Designing a minibinder against an ABM domain-containing protein

Target sequence: MGTQILTEVAARVDAQREEELLVGFHRLLQGPVPDGLVRTELLRGADGEWRIQTLWASREALDAMRALPEPPAAPSLFRSVGAEPHLAILEVAGQYADPVP

Starting binder sequence: SNMTKAELKARLAKLKKRLENFKQGKKNTKAEWKELKKETKGKPTEIQIKMYEYKMEWYDNAIKETKEDIKETKEEIKEA

Predicted complex (target, then binder):
């Protein structure tokens, strides 16, 4: 029960490879997900920028994922479509979520 | 910090397993690369080459760091 962690992987993606990015992201969602992954989203920004944001239940969950014997999935996805990703790791200091009945 | 000898030995076992998993991942990446070269008749794309180079460097760094952690943990066991 630790502080939740947000990882953000961002890259510019050439327009002709955006469909490949979308297909690859959906393919990742169809496979097994690491323990402690709360949610993940693929976000379209301005001017060809894209981001994958992933909320982790704790620092320990993120650390366990990074210890797996595979390069992290989100940076690898961007590299597979020719992009050069950048990673930010953020602690959640406050949040609101509308409850679902 | 002052971990017990038992705790350090448990950490060492986890690190050794992690190291073997990284070594297997590197081996699998090399095998995938050999198959990709066959499929592309020796002409992989720039993206495919860069992906292979990235994965190999990633595994080399992970292996190096894990070996260093193993060495440190063994030294801590001697002092515990």
């Amino acid at each position: 029960m630790g502080t939740q962690i947000l990882t953000e992987v961002a890259a510019r993606v050439d327009a002709q490879r955006e469909e490949e990015l979308l297909v690859g992201f959906h393919r990742l969602l169809q496979g097994p997900v690491p323990d402690g992954l709360v949610r993940t989203e693929l976000l379209r920004g301005a001017d060809g920028e894209w981001r994958i944001q992933t909320l982790w239940a704790s620092r320990e969950a993120l650390d366990a994922m990074r210890a797996l014997p595979e390069p992290p999935a989100a940076p690898s996805l961007f590299r597979s479509v020719g992009a050069e990703p950048h990673l930010a790791i953020l602690e959640v200091a406050g949040q609101y979520a509308d409850p679902v009945p | 910090s002052n971990m017990t000898k038992a705790e350090l030995k448990a950490r060492l076992a986890k690190l050794k397993k992690r190291l073997e998993n990284f070594k297997q991942g590197k081996k699998n990446t090399k095998a995938e690369w050999k198959e990709l070269k066959k499929e592309t008749k020796g002409k992989p794309t720039e993206i495919q080459i860069k992906m292979y180079e990235y994965k190999m460097e990633w595994y080399d760094n992970a292996i190096k760091e894990t070996k260093e952690d193993i060495k440190e943990t063994k030294e801590e066991i001697k002092e515990a």

Every structure and every judgement of binding here comes from computation, not from measurement.

1. What happens when I47K+Y54R puts two positive charges into the binder's second helix? Prediction: a large loss, and the mutant cannot be placed reliably on the target. In the parent, here the starting design, I47 lies against the target's R17, S80 and G82, and Y54 against its P71 and R79. Both replacements would trade packing surface for a positive charge beside a target arginine, which may be the trouble, though their effects cannot be separated.

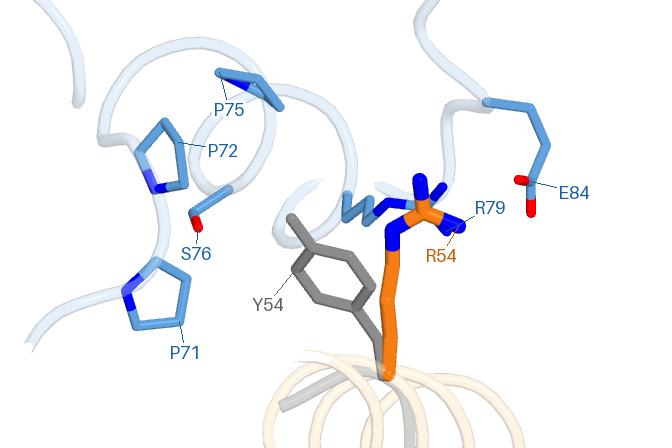
Y54R laid onto the parent's pose near target P71, P72, P75, S76, R79 and E84, with the old side chain gray, the new one orange and target residues blue. These views use one predicted model apiece and draw its polar contacts as dashes; the text counts only contacts that most of the models share.

2. How does the binder respond to W58A, further along the same helix? Prediction: computed binding goes down sharply, leaving no dependable model of the complex. The parent's W58 covers P69, E70, P71 and P72 in a target loop. Proline rings stack well on aromatic faces, and alanine's methyl group probably leaves this surface bare.

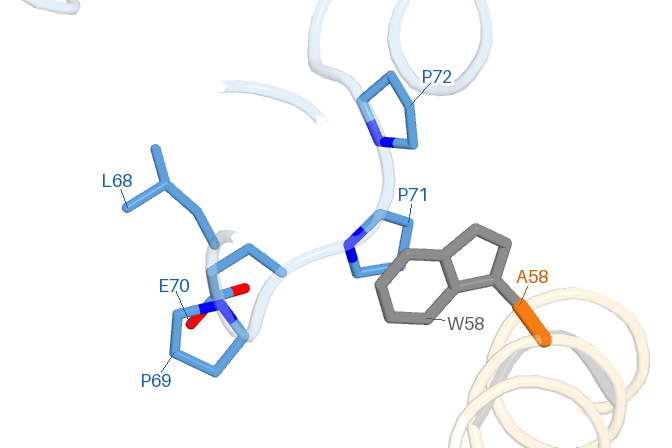
W58A laid onto the parent's pose, with the target loop from L68 to P72.

3. What about M51A+Y54L, which keeps both positions nonpolar? Prediction: again a large loss, with the binder's placement uncertain. The parent's M51 rests on S76, R79 and S80 of a target helix, while Y54 spans target P71 and R79. Smaller side chains may fail to fill this space, although either replacement could be responsible.

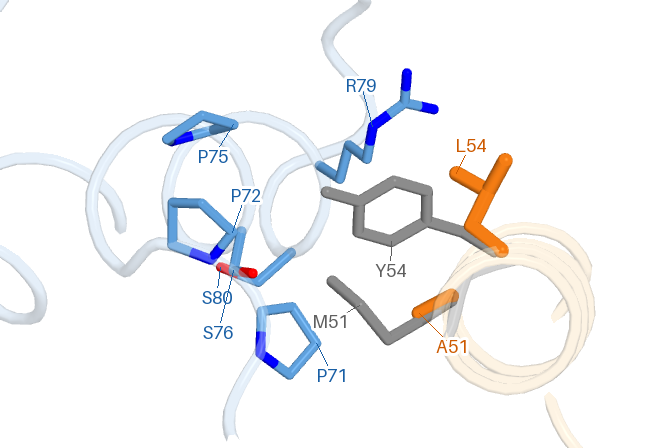
M51A+Y54L laid onto the parent's pose near target P71, P72, P75, S76, R79 and S80.

4. Where does N21G+Q48D, one replacement in each helix, take the design? Prediction: computed binding falls a long way, and no trustworthy pose emerges. Binder N21 touches target P69 in the parent, whereas Q48 has no consistent partner. Glycine removes the contacting side chain, and both glycine and aspartate tend to weaken helices, so the cause could lie in the binder's fold as well as its interface.

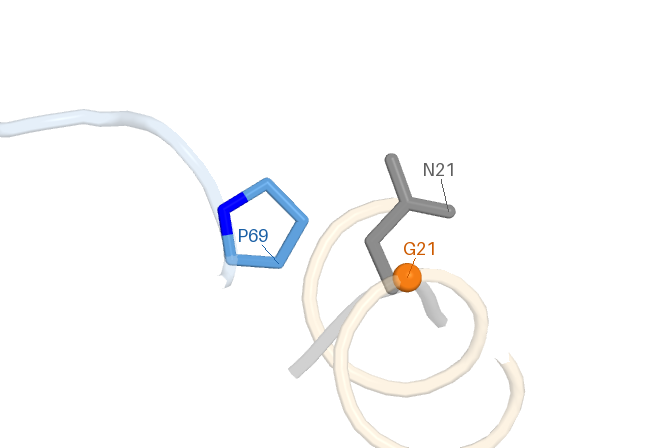
N21G beside target P69.

5. What follows from R18K+W58L, which preserves a charge in the first helix and a hydrophobic residue in the second? Prediction: a heavy loss, without a settled binding position. The parent's R18 leans on target A67, and W58 on the proline-rich loop. Leucine, like alanine, lacks a flat ring, which fits a need for one at position 58, but R18K may contribute too.

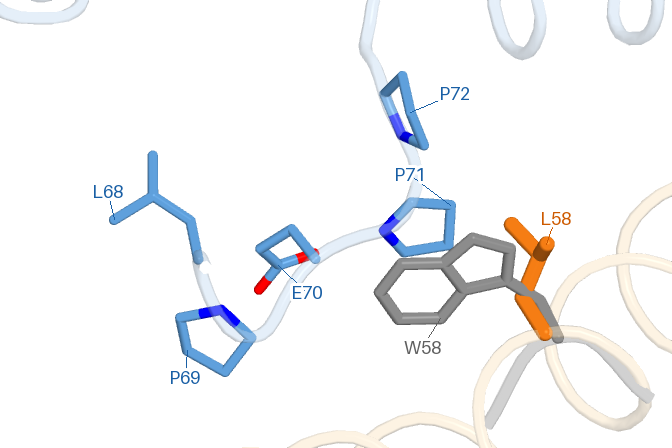
W58L laid onto the parent's pose, with target L68 to P72.

6. What does Y54W do on its own? Prediction: a gain. Tyrosine meets target P71 and R79, and tryptophan keeps both while extending to P72, P75 and S76. The broader ring seems to fill the space between the target's loop and helix, outweighing the loss of packing between binder Y59 and target P69. This mutant becomes the parent.

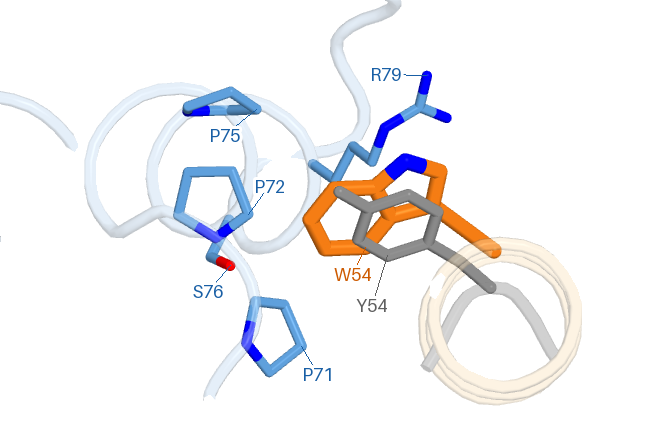
Y54W among target P71, P72, P75, S76 and R79.

7. How does R18E+I47S fare? Prediction: computed binding goes down steeply, and the complex is too uncertain to read. Glutamate reverses the charge of a binder residue that rests on target A67, and serine removes the hydrocarbon bulk that I47 sets against target R17, S80 and G82. Either might undermine the interface, and the parent stays unchanged.

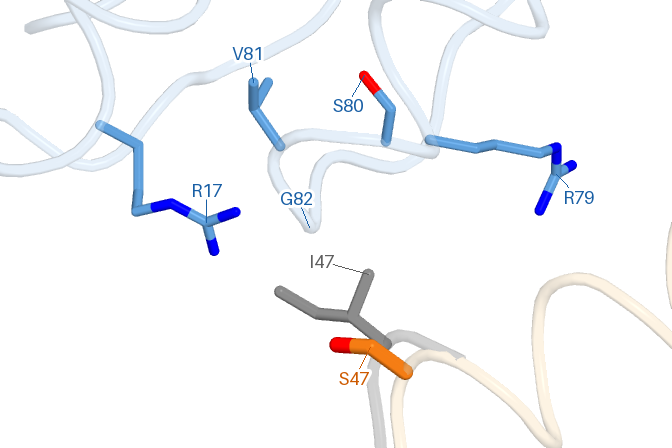
I47S near target R17, R79, S80, V81 and G82.

8. What is the effect of K50M in the second helix? Prediction: a large loss. In this parent, K50 forms a salt bridge with target E84, while methionine finds no lasting partner. Binder W54 also slips off target P72. Methionine has similar reach to lysine but no charge, so the missing ion pair is the likely cause.

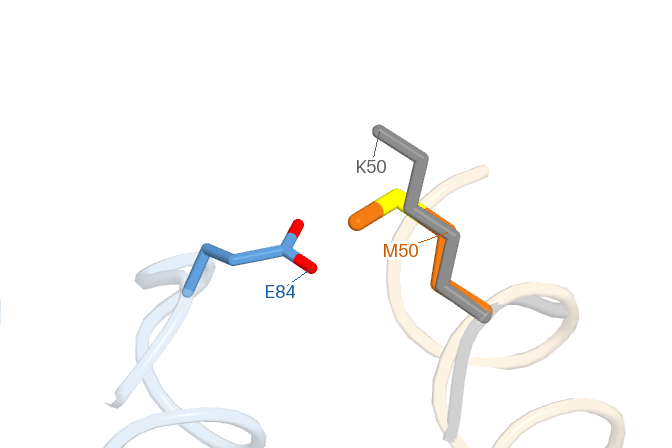
K50M and target E84.

9. What comes of adding a hydroxyl group with F22Y, in the first helix? Prediction: a loss, though a less severe one. Phenylalanine sits against target A67, L68 and P69. Tyrosine keeps P69 and gains a hydrogen bond to the A67 backbone, but gives up the packing on A67 and L68. The new bond apparently does not repay that nonpolar contact.

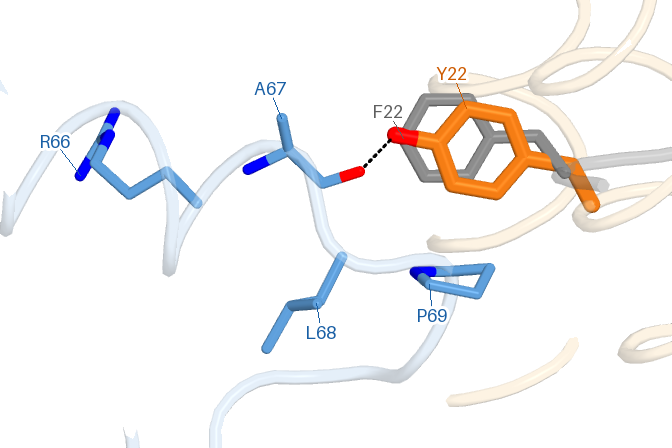
F22Y with target R66, A67, L68 and P69.

10. How does the design take K55S? Prediction: computed binding drops sharply, with no credible pose to inspect. The parent's K55 lies against target P71. Serine is much shorter and less suited to a helix, and either property could matter, but that modest contact alone hardly explains so large a fall.

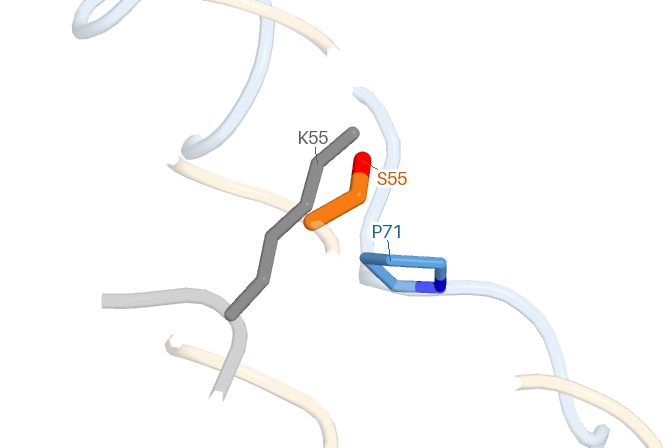
K55S beside target P71.

11. And A62K, later in the second helix? Prediction: computed binding goes up. Alanine has no regular contact with the target, whereas lysine reaches far enough to hydrogen-bond to the backbone of target R66. This also brings two positive charges close together, a cost the added contact seems to outweigh. A62K joins Y54W in the parent.

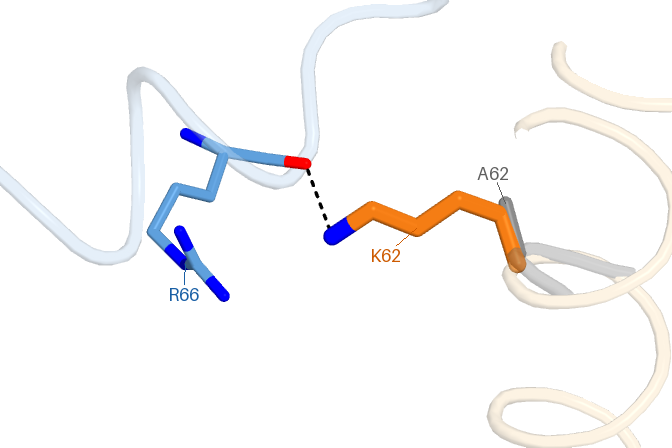
A62K and target R66.

12. What should we expect from I47T+K62E? Prediction: a large loss. Binder T47 still touches target S80 but loses G82. Binder E62 only grazes target R66, despite their opposite charges, and the backbone hydrogen bond disappears. Glutamate cannot donate that bond and threonine offers less nonpolar surface, so both may contribute.

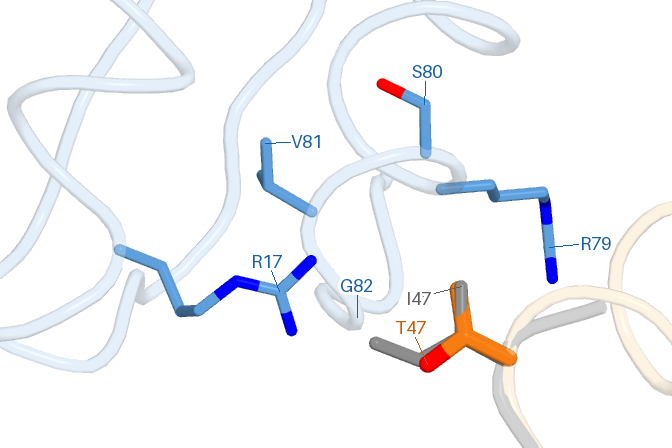
I47T near target R17, R79, S80, V81 and G82.

13. How does F22R+K55L, moving a positive charge from one helix to the other, turn out? Prediction: computed binding goes far down, and the binder has no well-defined position. Arginine replaces the ring that lies on target A67, L68 and P69, and leucine replaces the lysine beside target P71. The result agrees with the tyrosine mutant in suggesting a nonpolar preference at binder position 22, but K55L could be equally responsible.

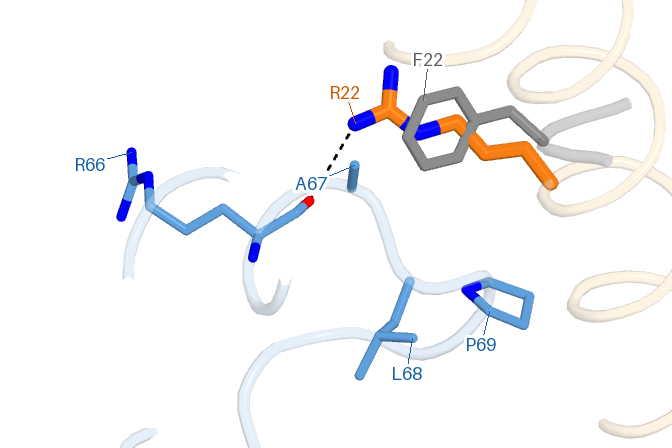
F22R with target R66, A67, L68 and P69.

14. What does G25S bring to the first helix? Prediction: essentially no change. Glycine just brushes target P69, while serine packs against it and hydrogen-bonds to its backbone. Meanwhile, binder Y59 loses its own bond to that backbone, and W54 loses target P72. The exchanges appear to cancel, and the parent keeps glycine.

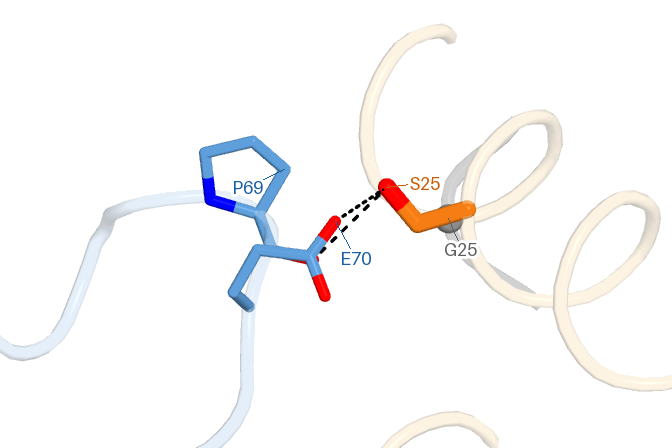
G25S beside target P69 and E70.

15. What about a negative charge in the same helix, through T29E? Prediction: computed binding stays about level. Neither threonine nor glutamate engages the target consistently, so the charge presumably has little to act on. The replacement is not carried forward.

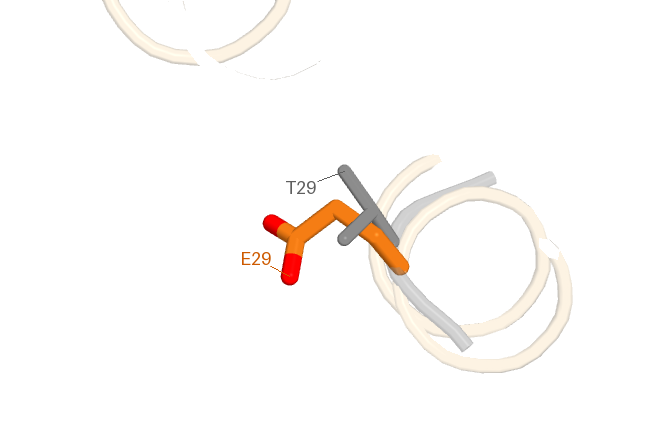
T29E, with no target residue close enough to be drawn.

16. What results from R18I+Y59H? Prediction: a gain. Binder I18 packs on target A67 as arginine did. Binder H59 keeps tyrosine's hydrogen bond to the target's P69 backbone and its contact with P71, but no longer packs on P69. Elsewhere, binder N21 gains a hydrogen bond to the target's A67 backbone and N28 one to E70, although binder E32 now approaches that same negative residue. Binder F22, W54 and K55 lose contact with target P69, P72 and P71, respectively. A small resettling of the interface may explain the gain, and neither replacement can be credited alone. Both are kept.

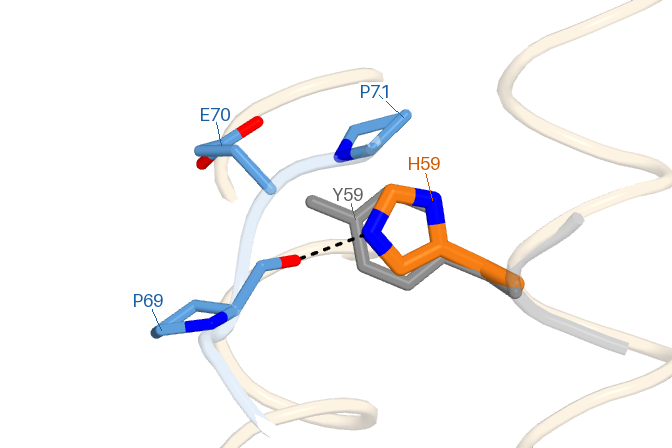
Y59H with target P69, E70 and P71.

The best design carries R18I+Y54W+Y59H+A62K. It shows a large predicted gain over the start, and its interface is modelled with confidence.

Final binder sequence: SNMTKAELKARLAKLKKILENFKQGKKNTKAEWKELKKETKGKPTEIQIKMYEWKMEWHDNKIKETKEDIKETKEEIKEA

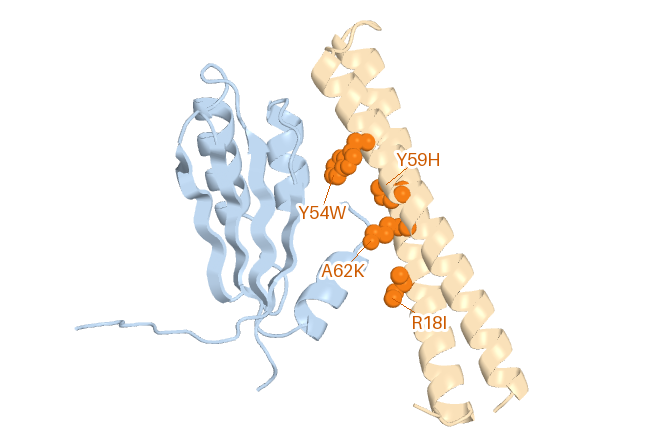
The whole final complex, with the target pale blue, the binder pale orange and side chains that differ from the start as orange spheres.

What does this target want from a binder? The predictions favor broad aromatic rings against its proline-rich loop and adjoining helix, with tryptophan at binder positions 54 and 58. Beside them, I47 and M51 supply nonpolar bulk against the target surface around S80, although both were changed only in pairs. Near target A67, phenylalanine is preferred at binder position 22, and isoleucine fits at 18.

Around this core, the predictions favor lysine at binder positions 50, 55 and 62. K50 can pair with target E84, while the roles of the other two are less clear: in the final model K55 has left target P71, and K62 remains near R66 without its earlier hydrogen bond. Binder N21, N28 and H59 offer polar groups to the target's A67 backbone, E70 and P69 backbone, respectively. The computed losses argue against shrinking the central side chains, putting charges in their place, or giving up close packing merely to add a hydrogen bond.